# Fitting a nanobody to a Bacteroidota mRNA interferase

The starting design is a nanobody that sits across several strands and loops of an mRNA interferase from Bacteroidota. Every structure and outcome here is a model's prediction, and none has been checked by experiment.

Target sequence: MNIKQYEIILVNLNPSIGSEIKKIRPCVVISPDEMNKYLQNVIIAPITNTSKPYPTRLELNNKGITGWIVLDQIRIIDKARIIKSLSKLSTKEITITKQILKEFLVD

Starting nanobody: QLQLVESGGGLVQAGGSLRLSCTASGSVHEMGWFRQGPGKEREFVAYIIDYVNYTYYADSVKGRFTISRDNAKNTLYLQMNSLKSEDTAVYYCAADEDDLSEGIVWGKGTRVTVSS

Predicted starting complex, target first:
Amino acid sequence: MNIKQYEIILVNLNPSIGSEIKKIRPCVVISPDEMNKYLQNVIIAPITNTSKPYPTRLELNNKGITGWIVLDQIRIIDKARIIKSLSKLSTKEITITKQILKEFLVD
Amino acid sequence: QLQLVESGGGLVQAGGSLRLSCTASGSVHEMGWFRQGPGKEREFVAYIIDYVNYTYYADSVKGRFTISRDNAKNTLYLQMNSLKSEDTAVYYCAADEDDLSEGIVWGKGTRVTVSS
């Protein structure tokens, strides 16, 4: 699967319960395409349905996809956990995401 | 504090149909059905994530079962068609809480028996 930075994807986060149980969660790809192309892992931020408007979270409204991008909970996943790509962040959403990541992680 | 109550289980002949319901005591957006057959481990059946319009099914039930949700009633449904004896199980409703916790809330289950 050819995953690009700032795509909204569905990820399998099992195995929290049983061998056949799957927990699927929407996420945004944060890692740059140089990592996404060559490594088995990608960096993602989860999307949740509701959130308080913390400085590290961005409200999302993208082609019928809603929720909040949770940039304070970024994590590394194996590409094998990626089920499908749903959409890509808009230019505005990308700009705000970059601003939050810069302030939070780079400063 | 979230509670899930299943209903609609019963005895049905093979080839028949049954609809299960699960009513949640509060607003949840990630819900699904699991089942446990006699002497077996609990297994996944179907799941829905409403804010991304996504449904997912176990291979064993694809094309026969349909998961759906009535958000106004906080109710999850499982329409089960073309039932087989292998579908005999206690069916559990499950929900993921909205606060990013890893906790899953389970209902008490409703029994489905498919006779030949």

Numbering runs sequentially along each chain, with no antibody scheme. Target residues are always identified as such, and all others belong to the nanobody.

I49 and Y56 rest on target I24, V52 on target P26, I65 and L86, and Y54 on target L10 and K84. F34 covers target I21. Among the charged groups, E30 forms a salt bridge with target R25, and D96 with target K23 and R25. H29, Y51, D98 and L100 gather around target T48 and N49, where a strand gives way to a loop. This is our first working design, and a mutant replaces it only by outperforming it.

## Across the face from target I24 to N49

What happens when H29N, I49W, Y51H and Y56Q are made together? The mutant underperforms in silico. The original residues touch target I24, P26, T48 and N49, with H29 hydrogen bonding to the last of these. The mutant cannot be placed reliably on the target, so its contacts are unknown and no single change can be blamed.

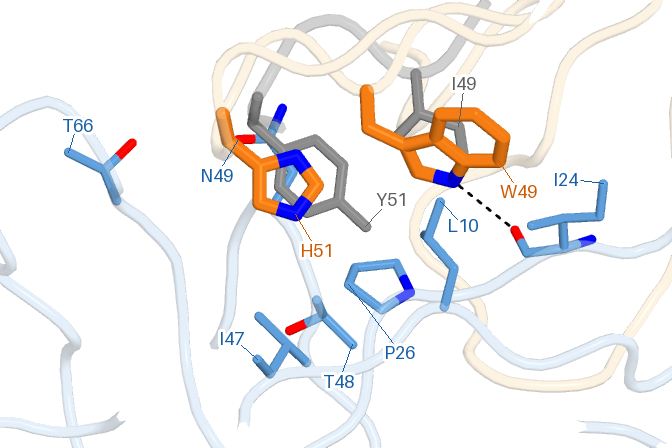
Y51H and I49W near target I24, P26 and T48, with old side chains in gray, new ones in orange and target residues in blue. These views use one predicted model apiece and draw its polar contacts as dashes; only those that persist from model to model count as bonds in the text.

How about V52A, D96I, D98G and S101R? The predicted effect is negative. Alanine shortens the side chain lying against target P26, I65 and L86, while isoleucine cannot make D96's salt bridges. Removing acids and adding arginine near a positive patch may be unfavorable, though there is no dependable pose to confirm it.

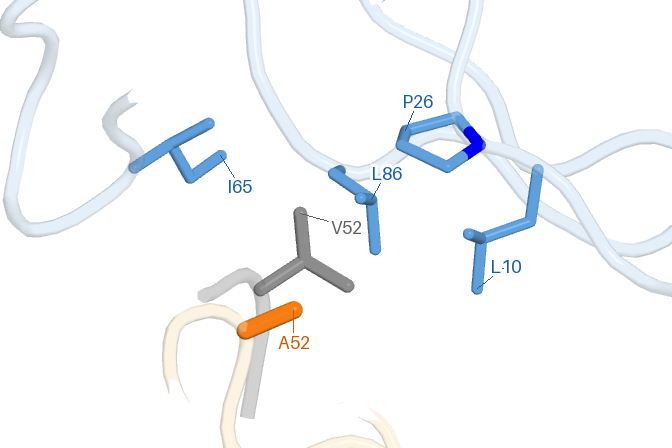
V52A beside target L10, P26, I65 and L86.

Does D50T alone make a difference? It is predicted to be neutral. Neither aspartate nor threonine keeps a steady contact with the target here, and the working design retains D50.

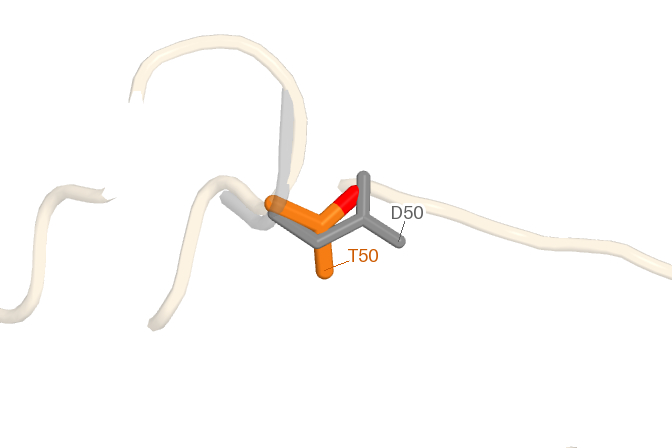
D50T, with no target residue close enough to draw.

## Around target R25 and T48

What do Y54F, D96W, D98Y and L100T do? They are expected to hurt, and the binding mode becomes uncertain. Bulky rings replace D96, which pairs with target K23 and R25, and D98, whose backbone bonds to target T48. Threonine also offers less nonpolar surface than the leucine lying on target R25, T48 and V70. Any of these could contribute.

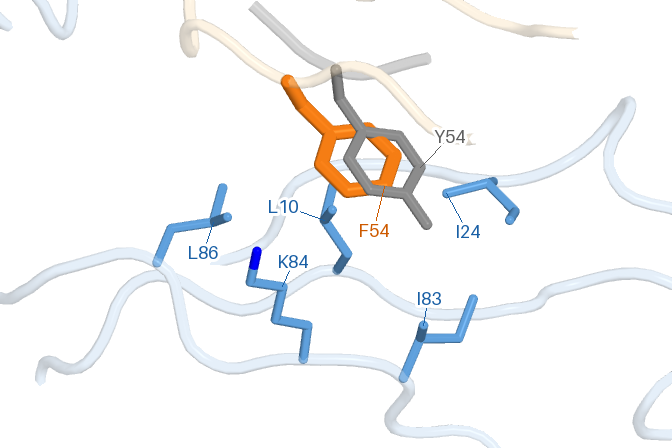
Y54F among target L10, I24, I83, K84 and L86.

How does the set E30D, I49V, Y54W and L100Y fare? It is predicted to weaken binding. It shortens the side chains at 30 and 49, which reach target R25 and I24, and enlarges those resting on target L10 and V70. The shapes may match less well, but no trustworthy complex emerges to show where.

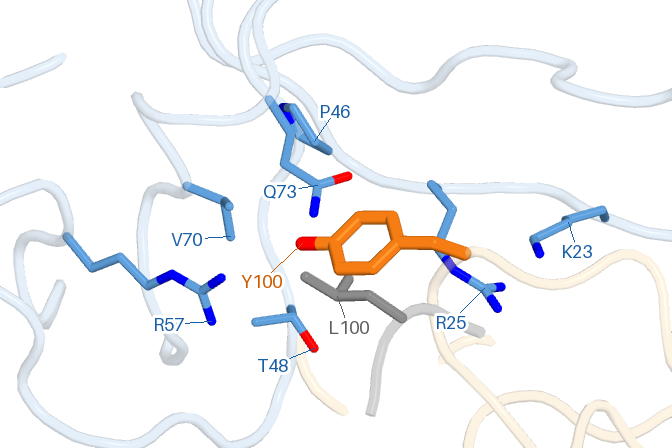
L100Y near target R25, P46, T48, V70 and Q73.

And Y51S, D98Q, L100T and S101Y? This combination is predicted to be deleterious. Y51 spreads its ring across target P26, T48 and N49, a span serine is unlikely to cover. With other changes alongside it and the new contacts unresolved, that is only one candidate explanation.

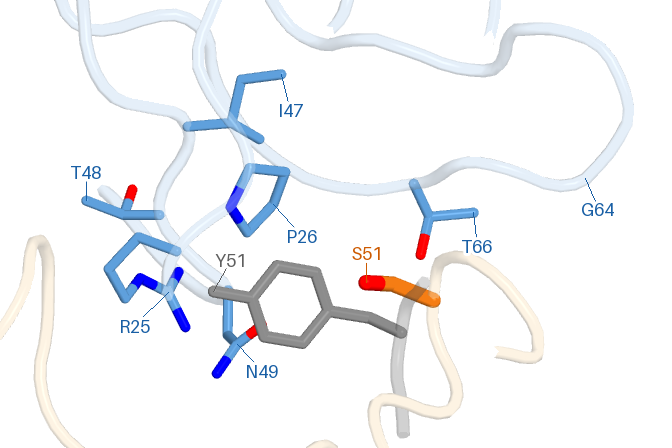
Y51S beside target P26, I47, T48 and N49.

What does H29D do on its own? It is predicted to strengthen binding, and it enters the working design. Histidine touched and hydrogen bonded to target N49. Aspartate forms a salt bridge with target R25, lies against target T48, and hydrogen bonds to both that threonine and the backbone of target N49.

A short carboxylate seems well suited to a spot with a positive charge next to hydrogen bond donors. Other bonds appear too: D98 reaches target T50, and the backbones of V28 and D99 engage target N49 and T48, respectively.

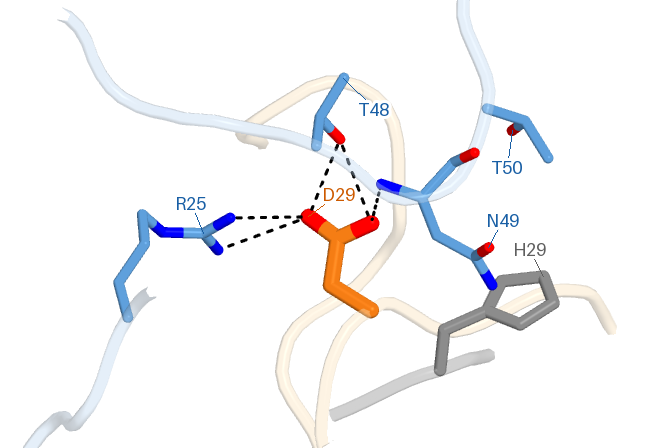
H29D with target R25, T48, N49 and T50.

What follows from D29L, Y51W, Y54D and S101R? The mutant underperforms by a wide margin in silico, with no clear placement on the target. Leucine cannot reproduce the salt bridge or side-chain hydrogen bonds of D29. Tryptophan may also disturb the fit at Y51, which now bonds to the backbone of target I47 and T66, while Y54D puts charge where a ring met target L10.

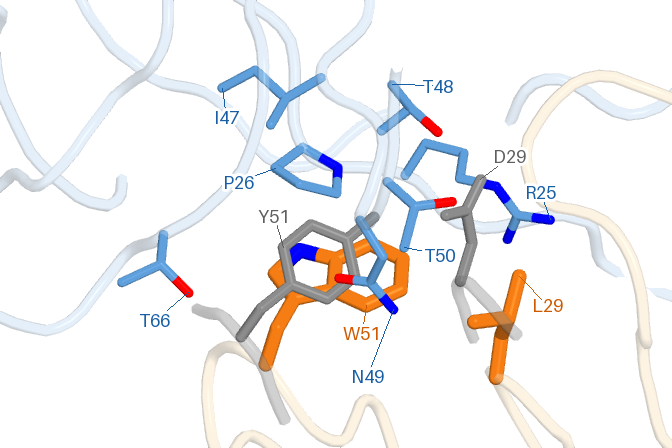
Y51W and D29L near target R25, P26, T48 and N49.

## Target K23 to P26 and the neighboring L10

Where do I49Y, Y51F, Y54V and L100E lead? The predicted effect is strongly negative. In the working design, I49 fits against target I24 and P26, and L100 against target R25, P46, T48, V70 and Q73. Crowding at 49, a missing hydroxyl at 51 and charge at 100 are all plausible costs, but the modelled complex is too uncertain to separate them.

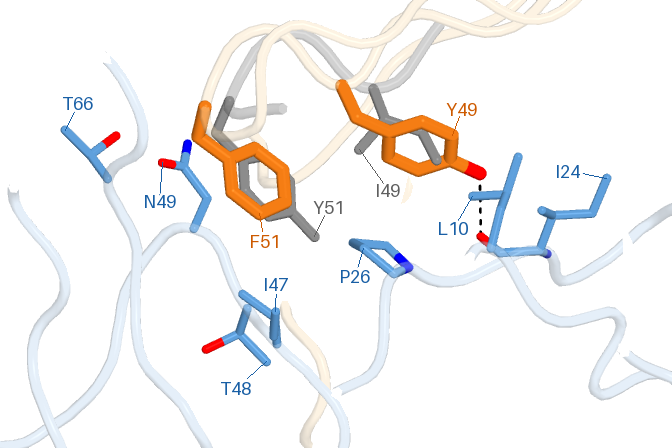
Y51F and I49Y beside target L10, I24, P26 and I47.

What about E30H, D96I, E97F and D99S? They are expected to hurt badly. E30 and D96 were paired with target R25, and D99 with target R57, while E97 had no stable partner. Losing so much negative charge opposite basic residues may be why no convincing pose is found.

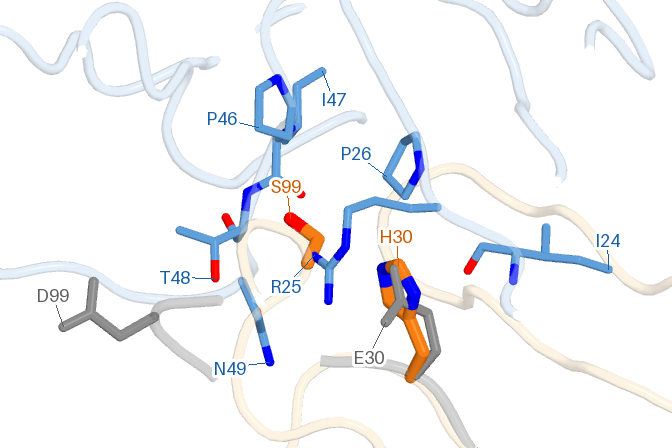
D99S and E30H near target R25, P46 and T48.

Does the extra methylene of D96E matter? The change is predicted to be about neutral and is not carried forward. Glutamate keeps the salt bridge to target R25 but no longer leans on target K23. Y51 gains contact with target I47 and Y56 with target K22, while Y54 leaves target K84. Either acid appears to serve here.

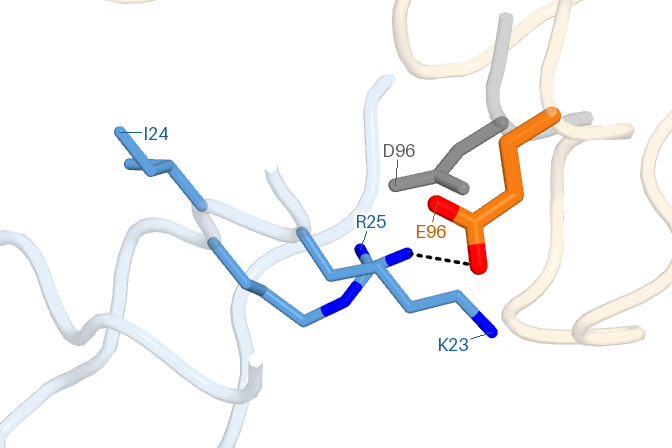
D96E beside target K23, I24 and R25.

What comes of I49M, one hydrophobic residue for another? It is predicted to weaken binding sharply. Isoleucine nestles against target I24 and P26, whereas the methionine mutant has no well-defined position on the target. Since this change stands alone, it suggests that the site needs isoleucine's particular size and branched shape as well as its nonpolar character.

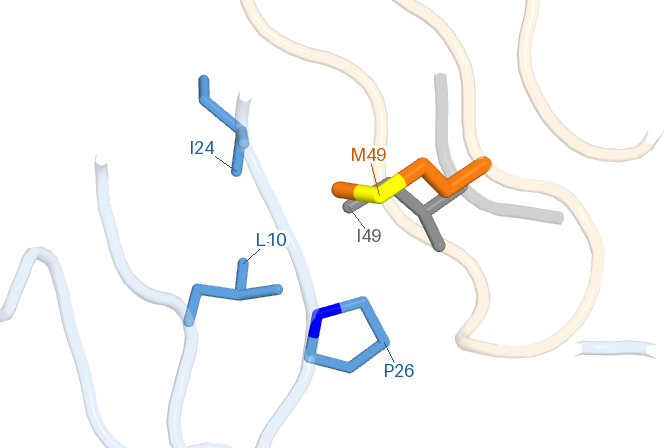
I49M with target L10, I24 and P26.

How do V28H, E30D, N53H and Y54L compare with the working design? The net predicted effect is neutral, so none is kept. Leucine still touches target L10, and H53 preserves a bond to the backbone of target G64 while adding packing there. Y51 and Y56 also gain contacts. Against that, position 28 loses its backbone bond to target N49, position 30 loses its salt bridge, and D29 gives up part of its network. The gains and losses may cancel.

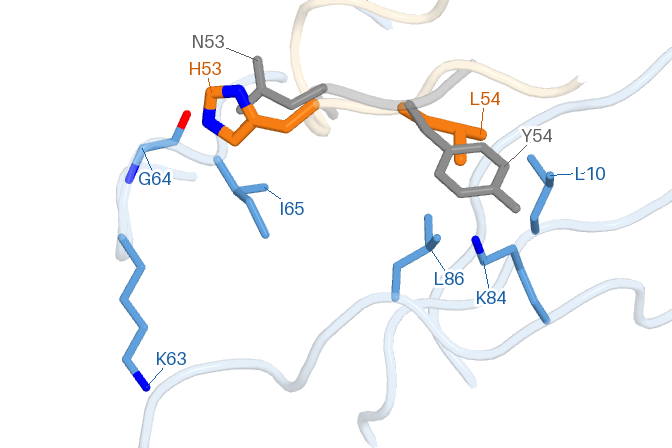
Y54L and N53H near target L10, G64, I65 and K84.

What is the effect of E30V, Y47L, Y51S and L100H? It is predicted to be highly deleterious. The changes remove an acid paired with target R25, rings lying on target I24 and P26, and a leucine against target P46 and V70. Lost packing is a reasonable suspect, although the mutant's own contacts cannot be read with confidence.

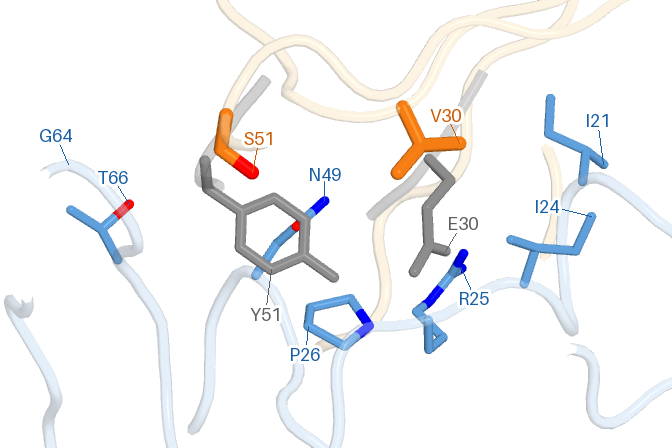
Y51S and E30V near target I24, R25, P26 and N49.

## Target P46 to T50 and the loop at K23

What do V28T, E30A, D50T and D99V bring? The mutant outperforms in silico, and all four changes join the working design. V99 gives up the salt bridge to target R57 but settles against target P46 and T48, keeping its backbone bond to the latter. T28 preserves the backbone bond to target N49, and the nanobody's T50 now hydrogen bonds to that residue too. The backbone of S101 also reaches target K23.

A30 only grazes target R25, so that salt bridge is dispensable in this setting, perhaps because D29 and D96 still pair with the arginine. New packing may outweigh the lost charge pairs, but the credit belongs to the group. D50T was neutral when tried alone in the starting design.

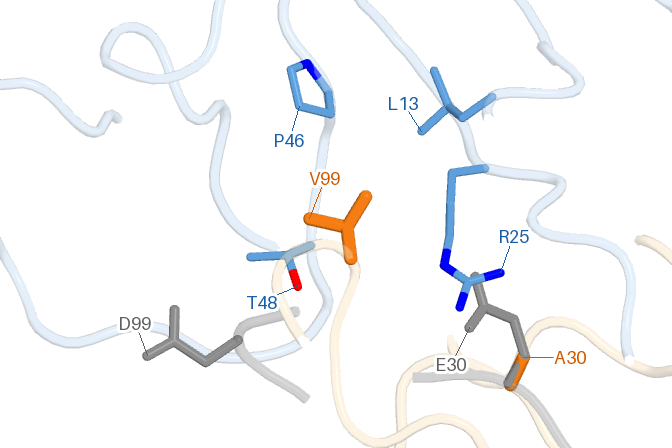
D99V and E30A with target L13, R25, P46 and T48.

What happens with N53G, D96E, E97R and G103Y? They are predicted to be beneficial and are all carried forward. Their own contacts explain little: G53 and Y103 make no lasting ones, R97 just brushes target T50, and E96 pairs with target R25 while losing the bridge to target K23.

The benefit may be indirect. F44 now meets target E20, Y54 reaches target I83, and Y56 bonds to the backbone of target K22, although the nanobody's T50 loses its bond to target N49.

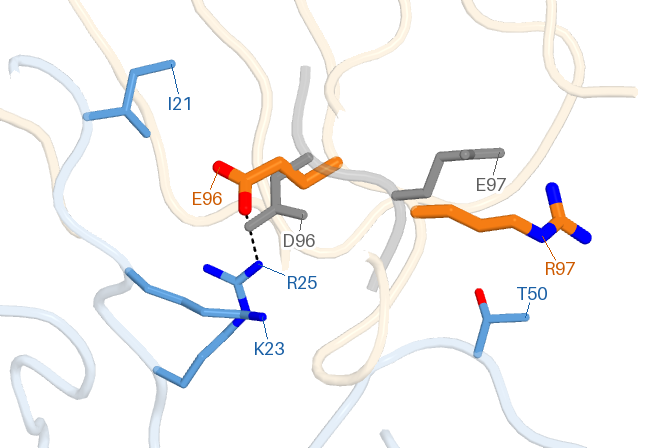
D96E and E97R near target I21, K23, R25 and T50.

How does the interface respond to Y51E alone? The change is expected to hurt severely, leaving no credible pose. Tyrosine lies across target P26, I47, T48 and N49 and hydrogen bonds to the backbone of target I47. Glutamate has neither the broad ring nor the hydroxyl, which probably accounts for the loss.

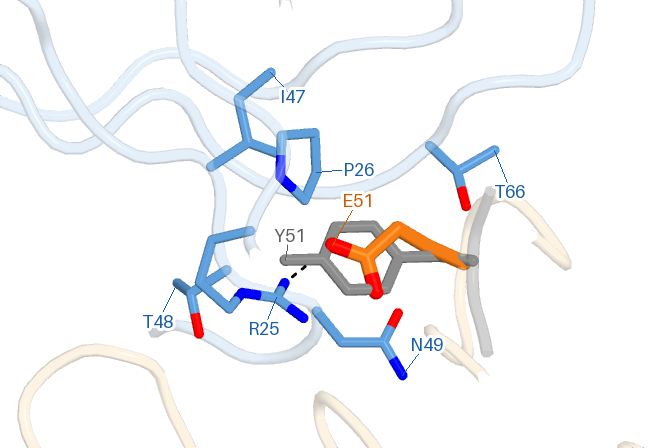
Y51E beside target P26, I47, T48 and N49.

And what of D29T, Y51R, Y54R and D98Y? The predicted effect is large and negative. Threonine cannot keep D29's salt bridge with target R25, and flexible, charged arginines replace rings that cover target P26, L10, I24 and I83. Both charge pairing and packing probably suffer, though the new arrangement remains undetermined.

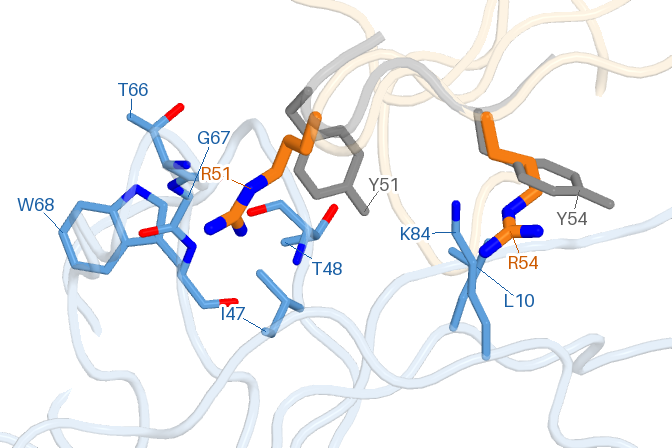
Y51R and Y54R near target L10, I47, T48 and K84.

## The interface as a whole

The best design carries V28T, H29D, E30A, D50T, N53G, D96E, E97R, D99V and G103Y. It far outperforms the start in silico, and its interface is predicted with moderate confidence.

Final nanobody: QLQLVESGGGLVQAGGSLRLSCTASGSTDAMGWFRQGPGKEREFVAYIITYVGYTYYADSVKGRFTISRDNAKNTLYLQMNSLKSEDTAVYYCAAERDVLSEYIVWGKGTRVTVSS

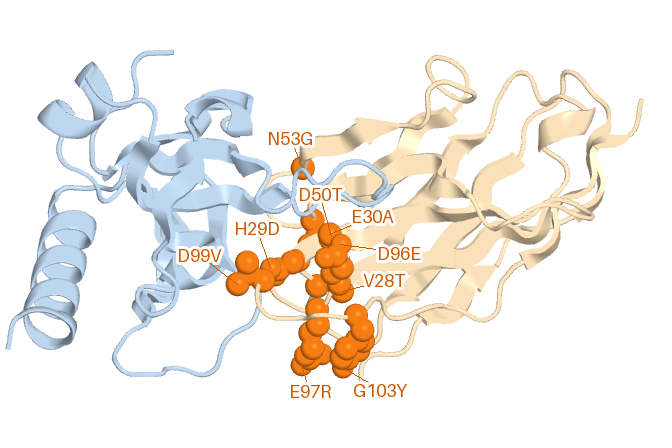
The final complex, with the target in pale blue, the nanobody in pale orange and side chains that differ from the start as orange spheres.

The predictions favor well-placed acids facing target R25. The clearest case is aspartate at 29, which also bonds to target T48 and N49. Either aspartate or glutamate suits 96. The acids at 30 and 99 can go when those two remain, and valine at 99 offers packing against target P46 and T48.

Beside this polar patch, the predictions favor specific shapes: isoleucine at 49 against target I24, and tyrosine at 51 across target P26 and I47 to N49. Every mutant altering either one underperforms, including a single change at each. Nonpolar or aromatic residues at 52, 54 and 56 extend the contact over target L10, I24, I65 and L86. Leucine is the safer choice at 100, although it is only ever replaced alongside other changes.

The things to avoid, by these predictions, are reshaping position 49, replacing the tyrosine at 51, and combinations that strip the acid from 29 or 96.